# Mutations in a minibinder against a Streptomyces HEAT repeat protein

An arginine stood out in the binding site of the target, a HEAT repeat protein from Streptomyces: the starting 64-residue minibinder met it with nonpolar packing, hydrogen bonding and salt bridges. All structures and binding effects described here were computed from models of the complex, not measured.

Target sequence, possibly a single domain: MPHDPSKTWLDALALLERDEAHLRLGAIAVMKRLTADNKDLVAPSAEVLQRALHQWEKDEPDLHQDVQTAAKELVATLTGQDPQQPGGPGRSS

Starting binder sequence: MLKEEENRRIASIFISFLEIILETGEKPTELEEKVIEHFKKMYDDFSEEDRKRAEELIKKLKSR

Backbone model:
Amino acid sequence: MPHDPSKTWLDALALLERDEAHLRLGAIAVMKRLTADNKDLVAPSAEVLQRALHQWEKDEPDLHQDVQTAAKELVATLTGQDPQQPGGPGRSS
Amino acid sequence: MLKEEENRRIASIFISFLEIILETGEKPTELEEKVIEHFKKMYDDFSEEDRKRAEELIKKLKSR
């Protein structure tokens, strides 16, 4: 157990606040891995990503389209609103 | 803020990311491969120790 998921998640949040597109993509990729195995991180990750998206769309509407796409896709997964899987049943596991 | 300290933090996050992927036993996704390529472009900014550790982890990922 060489790493703590909560610590790695906090580090990813710091990258998400960076201006560099590749660092934001890295943060999103890390958060995707962490939320797959750590369900306690799902809700806070969705909230943080939604806030970041709102800020980026307001302040940087024409920049970093790959970042915005990746963040929107992860939010959809975390909230159960996948564009290709509308209205998934509320199954455990 | 010191640029070197930022680069050390960025390298640490990259190394942790690679360790997570290895521990799950799953192959990197397309997005994750793109992210790995971007972090590799920062190697000139990393310490030699951090770069070597990242390369060892990438070799382990590719040897699967």

That arginine, target Arg33, lay near a nonpolar surface that included target Leu23, Gly26, Ala29 and Val30. The binder covered the site with helices 1 and 2. Each mutant was made from the parent sequence, the best binder at that point, and compared with it.

1. I10F enlarged a helix 1 isoleucine that rested on target Leu23. The mutant was predicted to bind worse. The ring also reached target Leu15 and Arg18, but binder Phe39 lost contact with target Gly26, suggesting that the added bulk disturbed neighbouring packing.

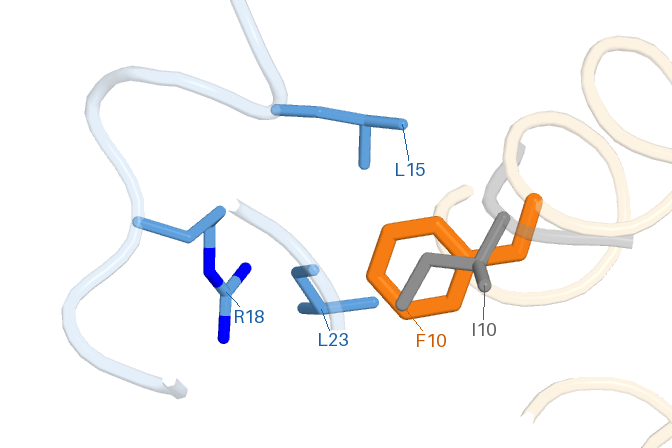
I10F beside target Leu15, Arg18 and Leu23, with the old side chain gray, the new one orange and target residues blue. The close-ups each come from a single predicted structure, whose polar contacts are dashed; the description keeps to bonds found in a majority of the models.

2. I13V shortened a helix 1 side chain lying against target Asp11 and Leu15. It was predicted to be beneficial and was carried forward. Valine kept both contacts, while binder Arg9 gained a salt bridge to target Asp11 and binder Ser16 reached target Thr8. The smaller residue may have let the helix settle more closely, although binder Glu23 lost its hydrogen bond to target His3.

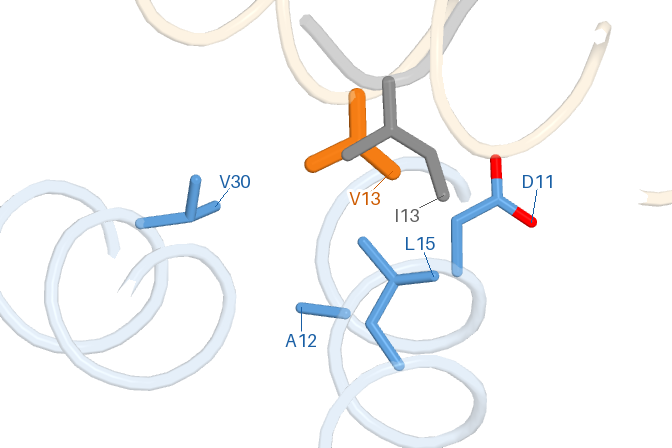
I13V with target Asp11, Ala12, Leu15 and Val30.

3. E23K reversed the charge of a helix 1 residue that now only grazed target His3. The predicted effect was neutral, and the parent sequence stood. Lysine found no lasting partner, consistent with a peripheral position.

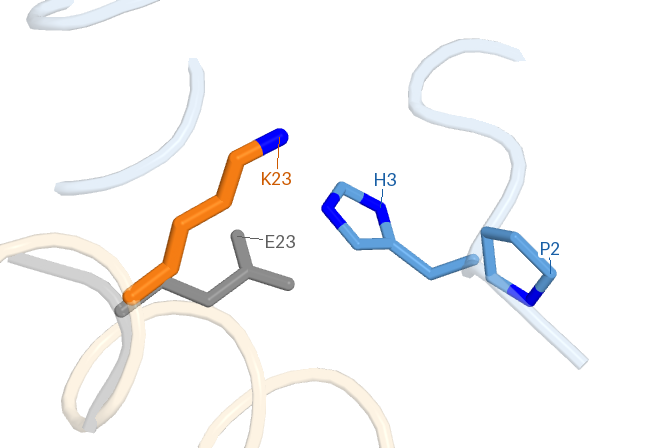
E23K with target Pro2 and His3.

4. E19N, E26Y, P28W and H38K were combined. Binder Glu19 had skimmed the target's N-terminus, loop residues Glu26 and Pro28 had respectively paired with and brushed target Arg33, and binder His38 had leaned on target His22. The mutant was predicted to bind far worse. Lys38 kept its partner, but both loop positions lost theirs, and binder Phe17 left target Val30. Losing the salt bridge may have contributed, though no mutation was isolated.

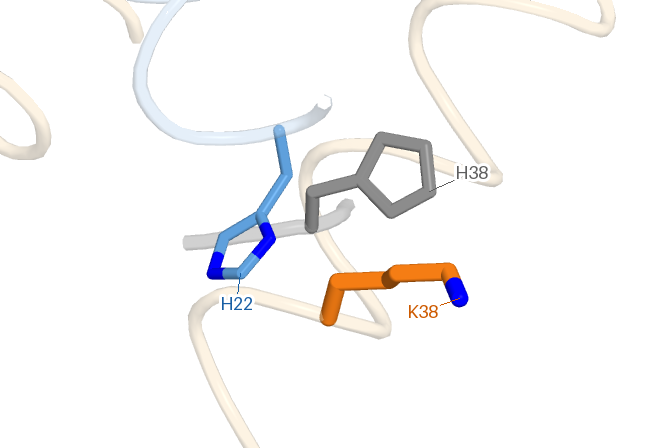
H38K with target His22.

5. S16V, I20Q, E23V and T24D altered helix 1. Binder Ser16 had touched target Thr8, and Ile20 had lain against target His3, Arg33 and Leu34. Binder Glu23 had grazed target His3, and Thr24 had hydrogen-bonded to target Arg33. The predicted effect was negative. Asp24 formed a salt bridge to that arginine, but binder Glu26 lost its own, and Gln20 left the histidine. A polar amide may have suited this packing position poorly.

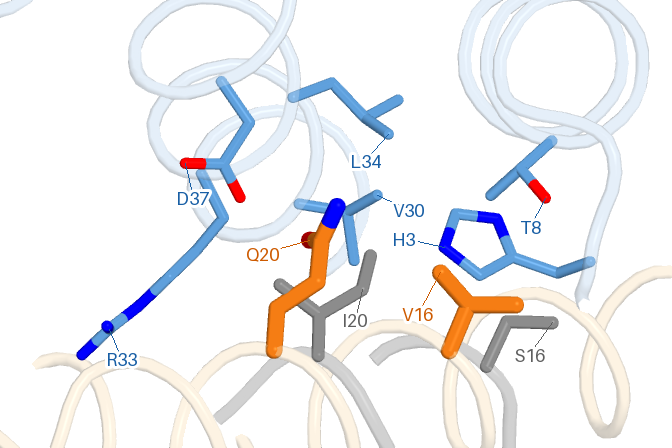
I20Q and S16V with target His3, Thr8, Val30, Arg33 and Leu34.

6. K40E reversed a helix 2 charge that had no stable target contact. It was predicted to be harmless but was not retained. Glutamate likewise stayed clear of the target, which probably explained the result.

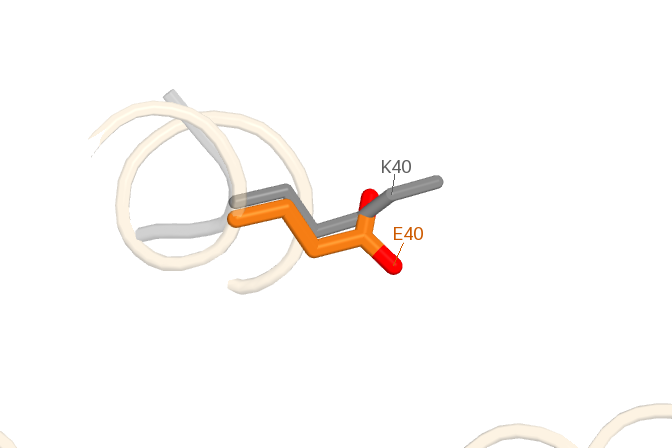
K40E, with no target residue near enough to show.

7. F17L replaced a helix 1 ring that sat on target Ala29 and Val30. The mutant was predicted to bind better and became the parent sequence. Leucine preserved both contacts, while binder Val13, Leu31 and Phe39 gained target Val30, Ala29 and Leu23, respectively. A smaller hydrophobic residue apparently let both helices fit better, outweighing a lost hydrogen bond from binder Thr24 to target Arg33.

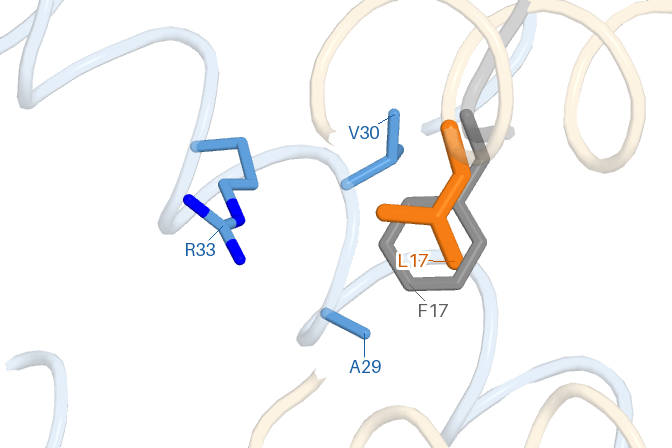
F17L with target Ala29, Val30 and Arg33.

8. K27E changed a loop lysine at the fringe of target Arg33. It was predicted to be neutral and was set aside. Glutamate remained just as marginal, probably too distant to exploit the opposite charge.

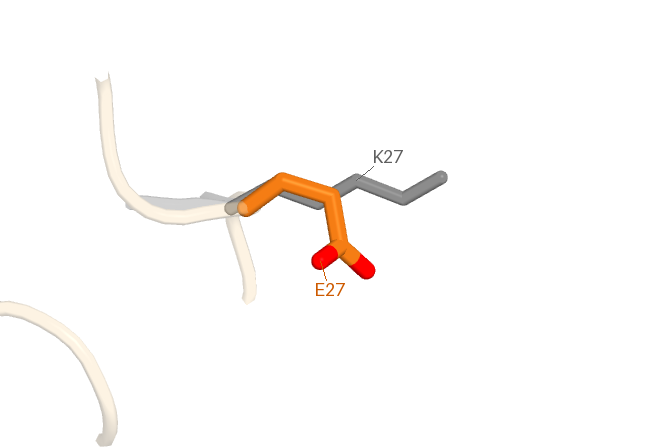
K27E, with no target residue in drawing range.

9. M42E placed an acid where a helix 2 methionine had contacted target Leu23. Predicted binding was about the same, leaving the parent sequence unchanged. Glutamate instead hydrogen-bonded to and lay against target His22, plausibly an even exchange.

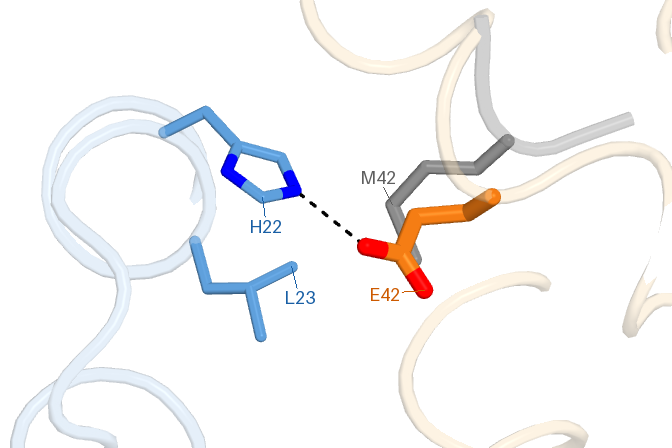
M42E with target His22 and Leu23.

10. L2Y, E6D, I20F and E32M came together. Binder Leu2 had no partner, Glu6 and Glu32 formed salt bridges with target Arg18 and Arg33, respectively, and binder Ile20 met target His3, Arg33 and Leu34. The set was predicted to be deleterious. Asp6 kept its bridge, Met32 could form none, and Phe20 traded target His3 for Val30. Binder Ser16 also lost a hydrogen bond to target Thr8. The missing polar contacts or the rigid ring could have been responsible.

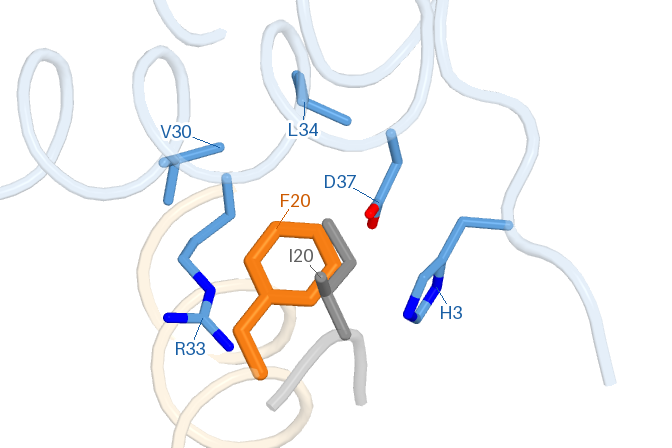
I20F with target His3, Val30, Arg33 and Leu34.

11. L31V trimmed a helix 2 residue touching target Ala29 and Ala70. The predicted effect was negligible, and leucine stayed. Valine shifted to target Leu25, apparently substituting one nonpolar contact for another.

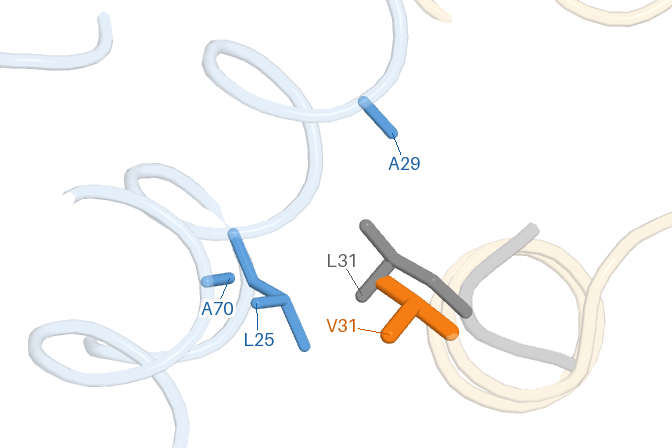
L31V with target Leu25, Ala29 and Ala70.

12. I10L, S16T, E26T and M42Q were combined. Binder Ile10 and Met42 had rested on target Leu23, while binder Ser16 had hydrogen-bonded to target Thr8 and binder Glu26 had paired with target Arg33. The set was predicted to be neutral and was not kept. Leu10 and Thr16 preserved their contacts, while Thr26 and Gln42 hydrogen-bonded to target Arg33 and His22, respectively. These interactions seemed adequate substitutes.

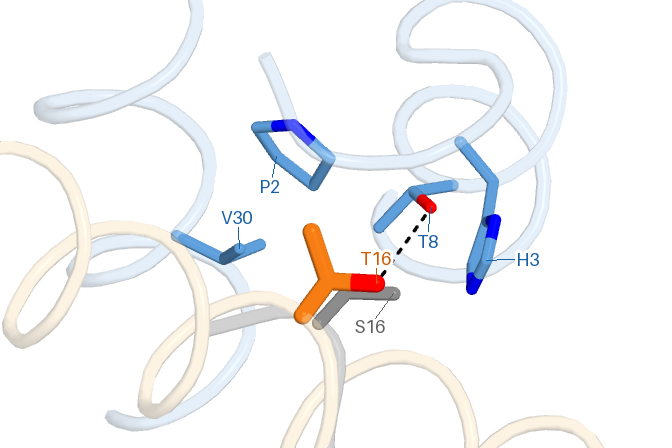
S16T with target Pro2, His3, Thr8 and Val30.

13. E19L removed a helix 1 charge that skimmed target Pro2 and His3. It was predicted to be harmless and was not adopted. Leucine made no persistent contact, so its hydrophobic surface probably went unused.

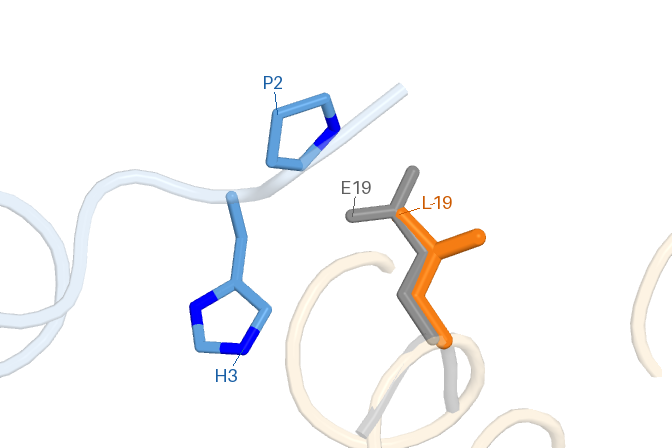
E19L with target Pro2 and His3.

14. L2Y, E6R, E19I and P28M changed the partner of target Arg18, binder Glu6, along with three residues having little or no target contact. The mutant was predicted to bind about as well as the parent sequence, which remained. Arg6 formed a salt bridge with target Glu20 instead, perhaps compensating for the charge reversal.

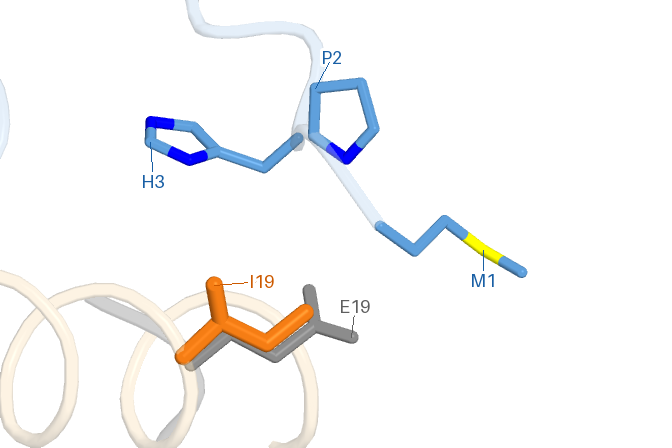
E19I with target Met1, Pro2 and His3.

15. F14G, I20M, T24S and K59R were introduced together. Binder Phe14 and Lys59 lay outside the interface, Ile20 contacted target His3, Arg33 and Leu34, and binder Thr24 only brushed that arginine. The set was predicted to be helpful and was carried forward. Met20 kept those partners and added target Val30, while Ser24 restored the hydrogen bond to target Arg33. A flexible nonpolar chain and a well-placed hydroxyl offered a plausible explanation, but neither was tested alone.

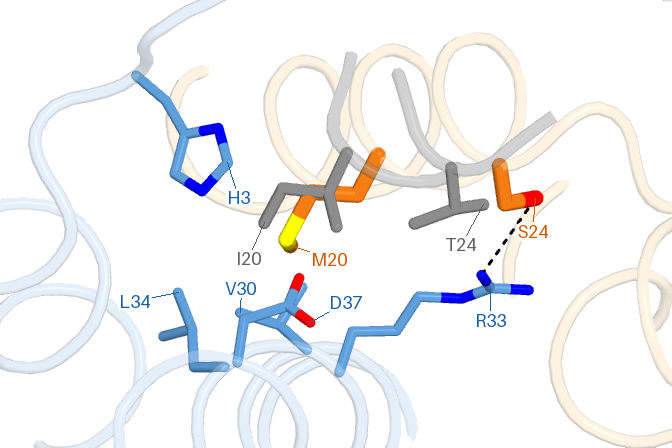
I20M and T24S with target His3, Val30, Arg33 and Leu34.

16. E6Q, L17S, M20V and L31V were combined. Binder Glu6 had paired with target Arg18, and binder Leu17, Met20 and Leu31 had together covered target His3, Leu25, Ala29, Val30, Arg33 and Leu34. The predicted effect was strongly negative. The salt bridge disappeared, Ser17 lost target Ala29, Val20 left target Val30 and Leu34, and Val31 scarcely reached the surface. Because L31V alone had been tolerated earlier, the other mutations or the cumulative loss of packing were likelier causes.

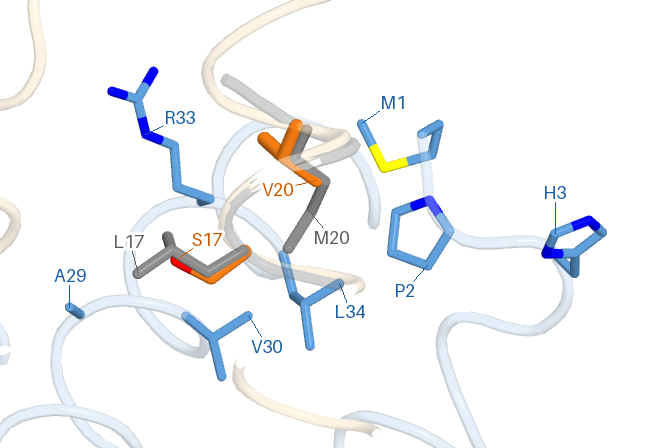
M20V and L17S with target Met1, Pro2, His3, Ala29, Val30, Arg33 and Leu34.

The best design was mutant 15, which carried I13V, F14G, F17L, I20M, T24S and K59R. It was predicted to bind far better than the starting binder, with a confidently modelled interface.

Final binder sequence: MLKEEENRRIASVGISLLEMILESGEKPTELEEKVIEHFKKMYDDFSEEDRKRAEELIRKLKSR

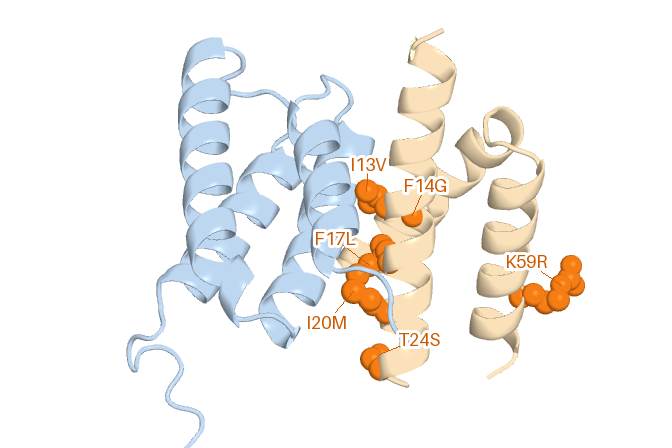
The final complex, with the target pale blue, the binder pale orange and side chains that differ from the start as orange spheres.

Overall, the predictions favored moderately sized nonpolar side chains along binder helix 1: isoleucine or leucine at position 10 against target Leu23, valine at 13 against target Leu15 and Val30, leucine at 17 over target Ala29 and Val30, and probably methionine at 20 beside target Val30, Arg33 and Leu34. Binder Leu31, Val35, His38, Phe39 and Met42 extended this packing along the target from His22 to Ala29.

Around that core, the favored design placed serines at 12, 16 and 24 to hydrogen-bond with target Asp11, Thr8 and Arg33. Binder Glu6, Glu32 and Lys34 supplied opposite charges for target Arg18, Arg33 and Asp66. Single changes at binder positions 19, 23, 27 and 40 offered no predicted gain. The models argued against phenylalanine at 10 and 17 and, less certainly because the mutations came in groups, against polar or undersized residues at 17 and 20, a ring at 20, and leaving target Arg33 with fewer polar partners.